The target is a peptide ABC transporter permease, or possibly one domain of it, with this sequence: MEGYYYCRHCGGNVGSINAEKVYSDVLFQLTEQEVVEMIHFHENGNIYIKTICESCQETLASYPEYYEYEKFLQ

Its binding site spans a helical surface and a neighbouring strand and loop. The starting design is an 87-residue minibinder: NVNMEIEKYKERLLKAIDDPELVYMIIESAKKNIKKFKSEEEVREFSVKLTLSAFEKKPKLSEEFQYALVGLFFYLGRVVKERIANQ

Predicted structure:
């Protein structure tokens, strides 16, 4: 089981994250509503995490301020 | 009532997977541990451990199952957060 970040703007896969880290580091930084909007638990067993623009994705995935910034851009 | 709310997640999980033994293990573990958690970090650690156990037993979990499981974990986190705030 793997986590994949994809850019909502360009649609490309921009990075991956261990699924354990999605649960430990990403999920609980979000509200339940944000999880429903940003995280897709795919039937293939992988987790897809919606994000914005490629330039920010790899460096900002773990920071709470990134989630606030991304939420504002939506 | 916390146990009643946890039982609602049991019903969602049972509808989402044909493996009642796995669902019972998850729900009973949640009921057993909810009063023992001393921090939201302990809830997160519990959640990761249960998720990995579920994927070991069932490598492909449906969207509905995973959303229900995450909902349960967020509920447990809220219960613990409120309990700590009232201390």

Binder helix 3 lies against target Met1, Glu20, Tyr23, Ser24 and Phe28, while helix 4 reaches from target Leu27 and Phe28 across to His40 and Phe41 on the strand. All structures and outcomes here are computational predictions, and none is confirmed by experiment. Each design is made from, and compared with, the best one so far, called the parent.

The first design carries T51H in helix 3, where the threonine rests against target Tyr23. The modelled interface improves greatly, and this design becomes the parent. His51 hydrogen-bonds to Tyr23 and also reaches target Met1 and Phe41, while several neighbouring contacts rearrange. The larger, polar ring probably helps by spanning the helical and strand parts of the site.

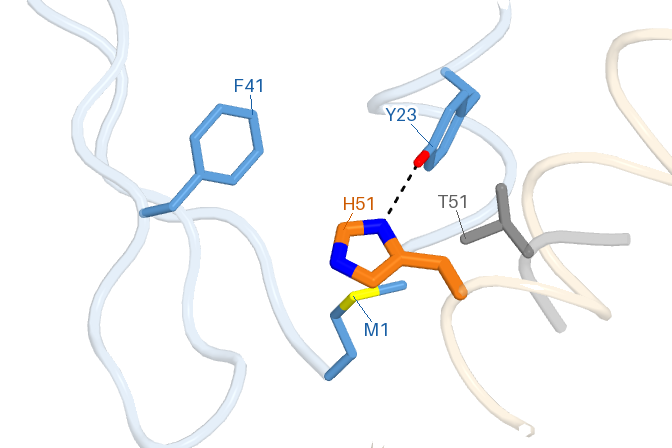
T51H beside target Met1, Tyr23 and Phe41, with the old side chain in gray, the new one in orange and target residues in blue. In every panel, a dashed line is a polar contact in that particular model; a bond that most other predictions lack is treated as absent in the text.

H51A replaces that histidine, which touches target Met1, Tyr23 and Phe41, with alanine. The design is predicted to bind worse, so His51 stays. The binder shifts on the target, and Ala51 touches only Tyr23, with no hydrogen bond. Like threonine, alanine seems too short to bridge the site.

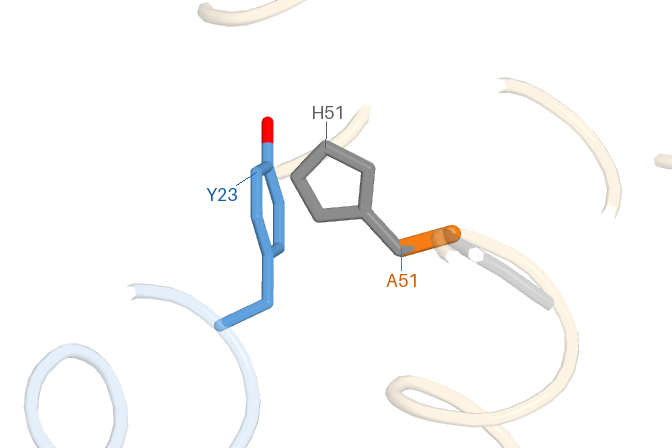
H51A beside target Tyr23, with the old binder superimposed on the new pose.

In helix 3, R44F changes an arginine that lies against target Ser24 and Phe28. This design underperforms in silico and is set aside. Phe44 meets the same two residues, so the contacts do not explain the decline.

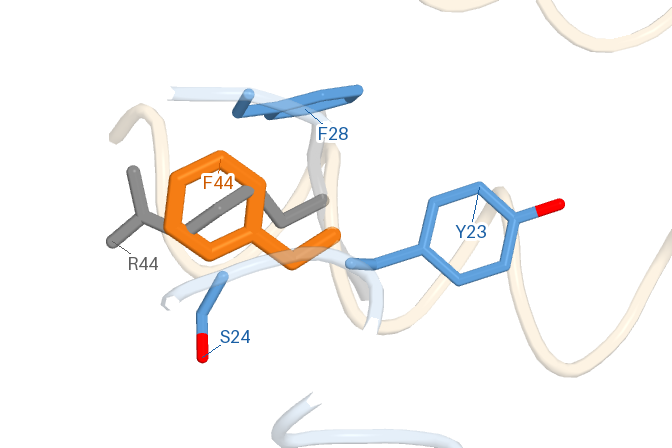
R44F with target Tyr23, Ser24 and Phe28.

F55L/K60R alters two binder residues: Phe55 in helix 3, which in the parent touches target Glu43, Asn44 and Gly45, and Lys60 in the following loop, which touches Glu43. Predicted binding is about the same, and the parent is retained. Leu55 contacts target Met1 and Gly45, and Arg60 forms a salt bridge with Glu43. The substitutions may each be neutral, or their effects may cancel.

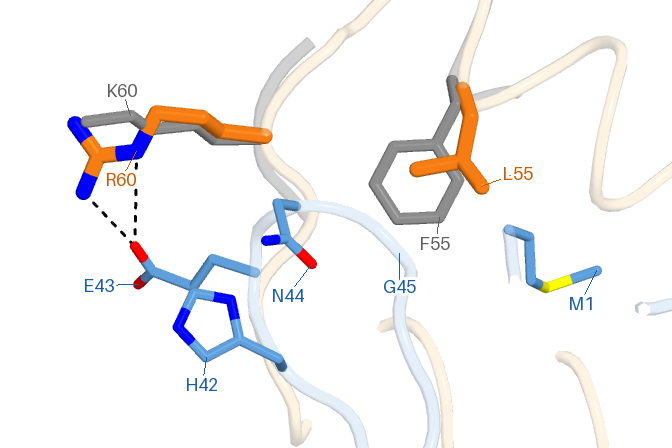
F55L/K60R with target Met1, His42, Glu43, Asn44 and Gly45.

R44V places valine at the arginine next to target Ser24 and Phe28. The design performs on a par with the parent in silico and is not adopted. Val44 keeps both partners, while target Tyr23 trades packing with binder His51 for packing with Val70. A positive charge appears unnecessary at position 44, and the result with phenylalanine may reflect a poorer fit of its rigid ring.

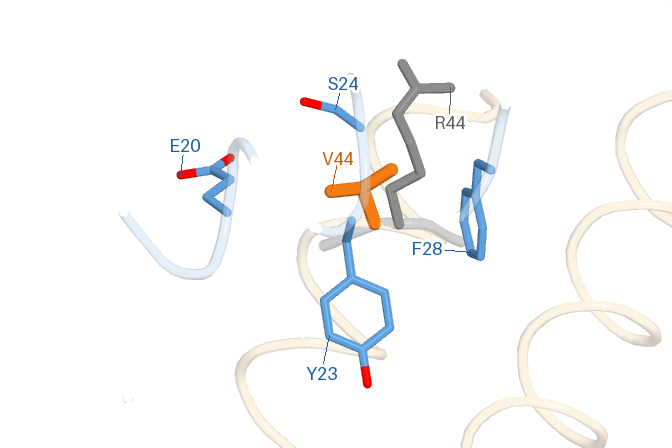
R44V with target Glu20, Tyr23, Ser24 and Phe28.

Q66V lies in helix 4, where the glutamine leans on target Phe41 and hydrogen-bonds to the backbone of target His42. Predicted binding is far weaker, and Gln66 is kept. The binder can no longer be placed reliably on the target, so no new contacts can be described. Valine cannot make the side-chain hydrogen bond, which plausibly anchors helix 4 to the strand.

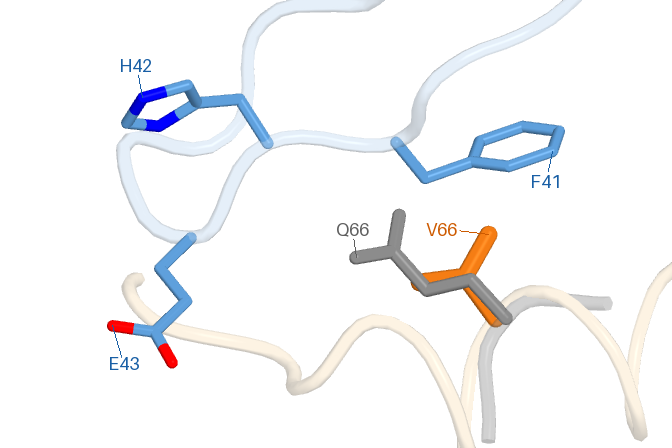
Q66V with target Phe41, His42 and Glu43.

L52F/F74L changes both interface helices. Binder Leu52 touches target Met1, and binder Phe74 covers target Leu27, Phe28, Thr31, Glu32 and Val35. The pair is predicted to boost binding, and both substitutions are carried forward. Phe52 adds target Ala19 to its Met1 contact, whereas Leu74 retains only Phe28. Elsewhere, binder Tyr9 gains a hydrogen bond to target Glu32. Redistributing bulk may seat the helices better, but neither substitution can be credited alone.

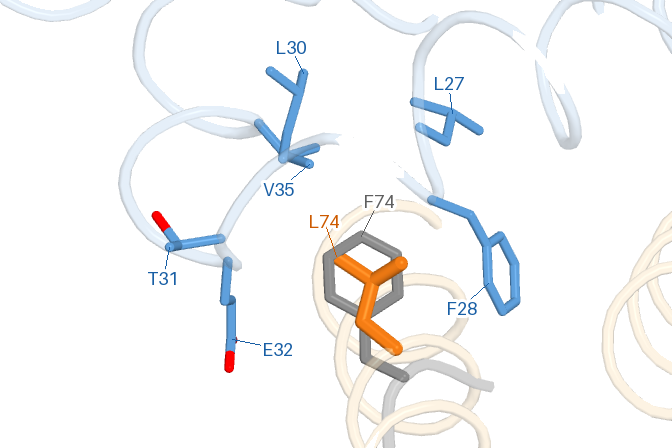
F74L with target Leu27, Phe28, Leu30, Thr31, Glu32 and Val35.

F73V exchanges a helix 4 ring that contacts target Tyr23 and Phe28 for valine. The design outperforms the parent in silico and takes its place. Val73 touches only Phe28. In helix 3, Ser47 now hydrogen-bonds to the Tyr23 backbone, Val48 reaches target Ser24 and Phe52 reaches target Glu20, although the binder's Tyr9 hydrogen bond and some packing are lost. The smaller side chain probably lets helix 3 settle against the target helix.

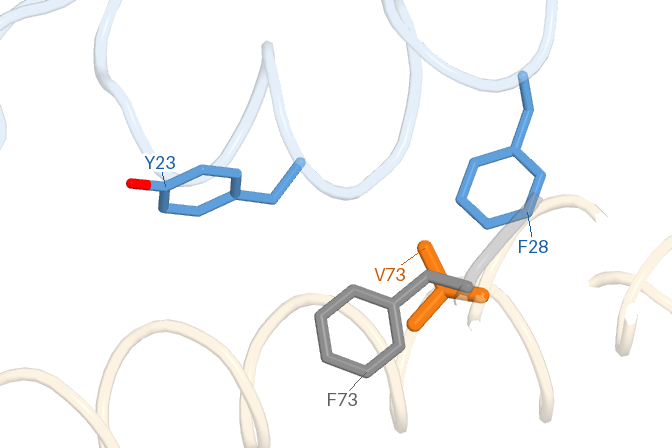
F73V with target Tyr23 and Phe28.

V73L/L74Q changes adjacent binder residues: Val73, against target Phe28, and Leu74, which in this parent touches target Leu27, Phe28 and Glu32. The modelled interface deteriorates, and neither substitution is kept. Leu73 contacts target Tyr23, and Gln74 hydrogen-bonds to the backbone of target Leu27 and Leu30. The helix 3 contacts that arrived with Val73 disappear, although binder His51 regains its hydrogen bond to Tyr23. This fits a preference for a small residue at position 73, but the polar glutamine may also contribute.

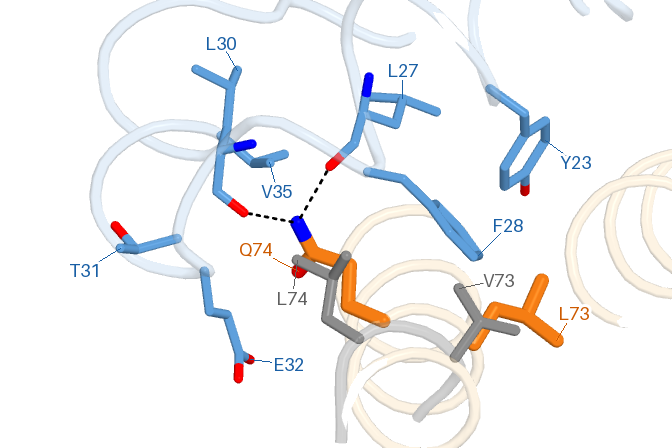
V73L/L74Q with target Tyr23, Leu27, Phe28, Leu30 and their neighbours.

L61H falls in the loop between helices 3 and 4, where the leucine's backbone hydrogen-bonds to that of target Glu43. The substitution is predicted to diminish binding and is dropped. His61 only grazes Glu43, binder Lys60 loses its contact there, and binder Gln66 loses its bond to target His42. Leucine may support a loop shape that aligns these interactions, even though its own hydrogen bond uses no side-chain atoms.

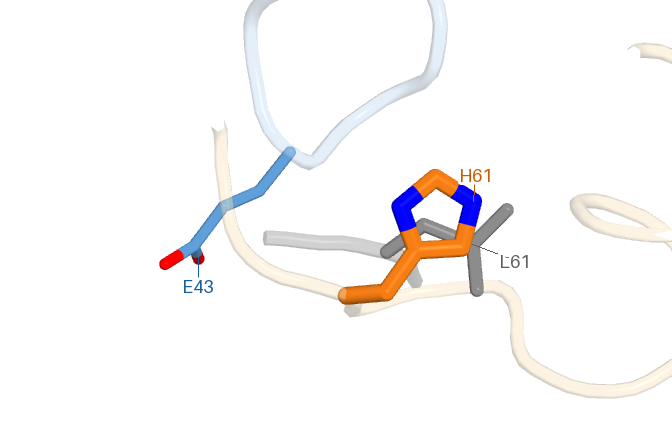
L61H with target Glu43.

In S47V, valine replaces the helix 3 serine that bonds to the backbone of target Tyr23 and touches target Phe28. The design is predicted to bind much worse, so Ser47 remains. Val47 sits against both residues without the hydrogen bond. Binder Arg44 gains a bond to the backbone of target Ser24, but binder Val48, Lys60 and Val73 lose contacts. Both the hydroxyl and the small size of serine probably matter this close to the target backbone.

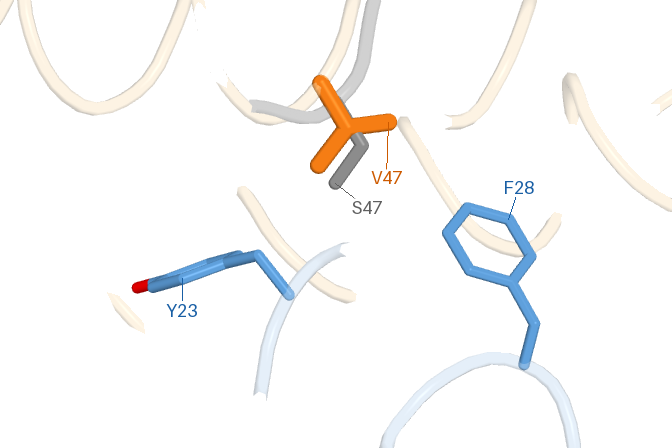
S47V with target Tyr23 and Phe28.

G71Y adds a side chain in helix 4, where the glycine makes only marginal contact with target Glu32. Predicted binding is essentially unchanged, and the parent stands. Tyr71 lies against target Glu32 and Val36, while the parent's salt bridge from binder Arg12 to Glu32 is lost. The gain and the loss may offset each other.

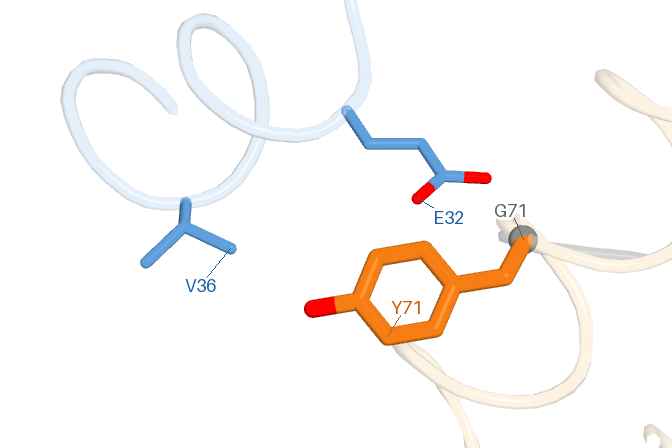
G71Y with target Glu32 and Val36.

V70L lengthens a helix 4 side chain set among target Leu27, Val35 and Phe41. The modelled interface deteriorates sharply, and Val70 is retained. Leu70 has the same partners, but binder Leu74 loses touch with target Leu27 and Glu32. Valine appears to fill this hydrophobic space already, so an extra carbon may push the next helical turn away.

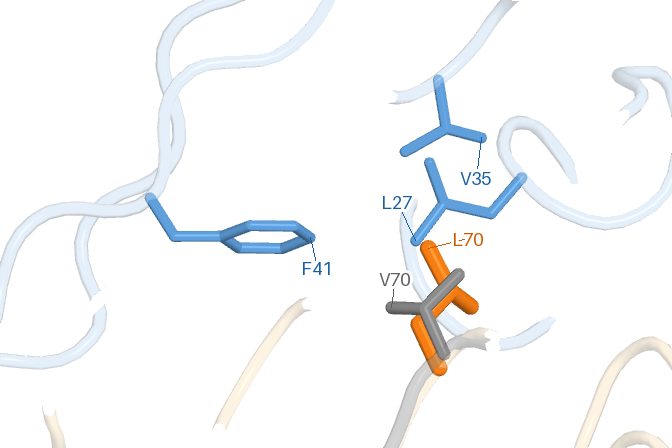
V70L with target Leu27, Val35 and Phe41.

L61K/G71E introduces charges at the loop leucine, which shares a backbone hydrogen bond with target Glu43, and at the glycine near target Glu32. The design underperforms by a wide margin in silico and is discarded. Lys61 scarcely reaches Glu43, and binder Gln66 again loses its bond to target His42. Glu71 puts a negative charge beside Glu32, whose salt bridge switches from binder Arg12 to Arg78. Loop disturbance and charge repulsion are both plausible causes, and their shares cannot be separated.

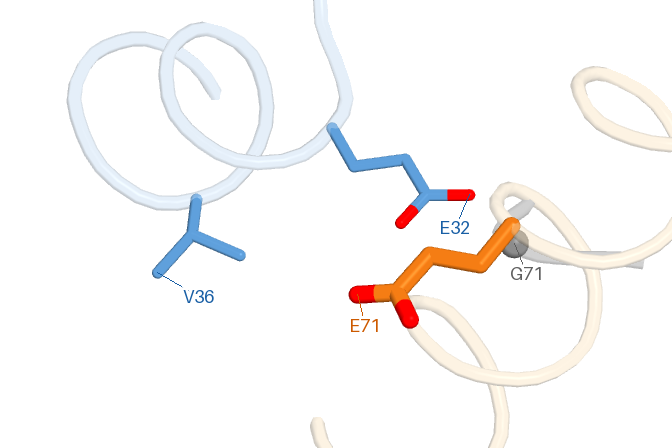
G71E with target Glu32 and Val36.

Y9F/L61F places phenylalanine at binder Tyr9 in helix 1, now only brushing target Glu32, and at Leu61, the backbone partner of target Glu43. Predicted binding is weaker, and the parent is kept. Phe9 has no consistent target contact, and Phe61 hardly meets Glu43. Binder Phe52 picks up target Ala19, but binder Lys60 and Gln66 lose the same interactions as with L61H. That recurring pattern points to position 61, though an effect of Y9F is not excluded.

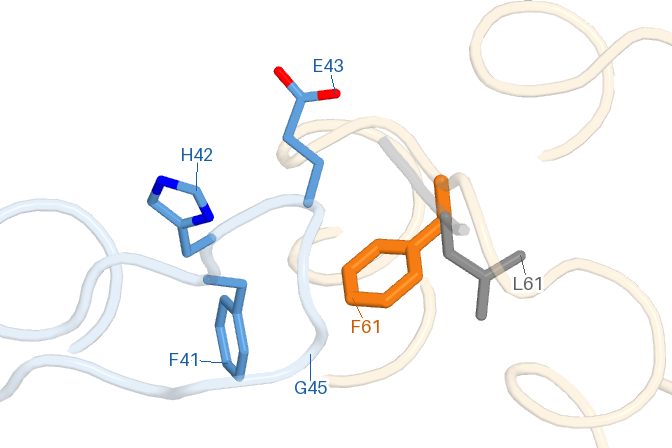
L61F with target Phe41, His42, Glu43 and Gly45.

F52I replaces the helix 3 ring that lies across target Met1, Glu20 and Tyr23. The design is predicted to bind about as well as the parent, which stays in place. Ile52 makes only faint contact with these residues, and binder Glu63 no longer rests on target Phe41. The ring's contacts therefore seem to add little in this background.

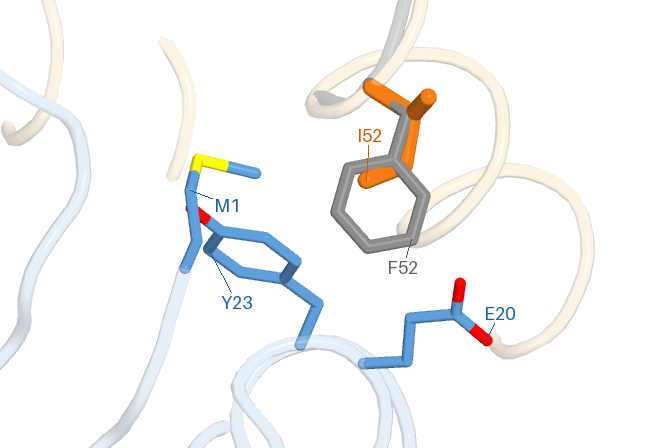
F52I with target Met1, Glu20 and Tyr23.

The best design overall is T51H/L52F/F73V/F74L. Its interface is modelled with confidence, and it is predicted to bind far better than the starting design. Its sequence is: NVNMEIEKYKERLLKAIDDPELVYMIIESAKKNIKKFKSEEEVREFSVKLHFSAFEKKPKLSEEFQYALVGLVLYLGRVVKERIANQ

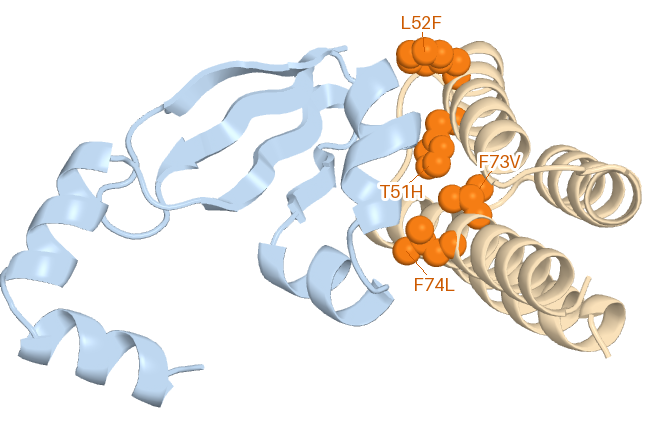
The whole final complex, with the target in pale blue, the binder in pale orange and the side chains that differ from the start as orange spheres.

The predictions favor a binder that lays two helices over target Tyr23, Leu27, Phe28, Val35 and Phe41, with closely fitted side chains and hydrogen bonds to the target backbone. On binder helix 3, they favor histidine at 51 against Tyr23 and a small hydrogen-bonding serine at 47. On helix 4, they favor glutamine at 66 for the backbone of target His42 and compact valines at 70 and 73, accompanied by leucine at 74. Leucine at 61 appears to keep the binder loop paired with target Glu43. Binder Glu63 and Tyr67 also hydrogen-bond to the target strand, although no design tests them.

Binder positions 44, 52 and 71 are more permissive, accepting valine, isoleucine and tyrosine respectively with no clear predicted change. The predictions disfavor shortening His51, replacing Ser47 or Gln66 with a nonpolar valine, enlarging Val70 or Val73, exchanging Leu61, and placing phenylalanine at 44. Glutamine at 74 and an acidic residue beside target Glu32 are also suspect, though each is tested only alongside another substitution.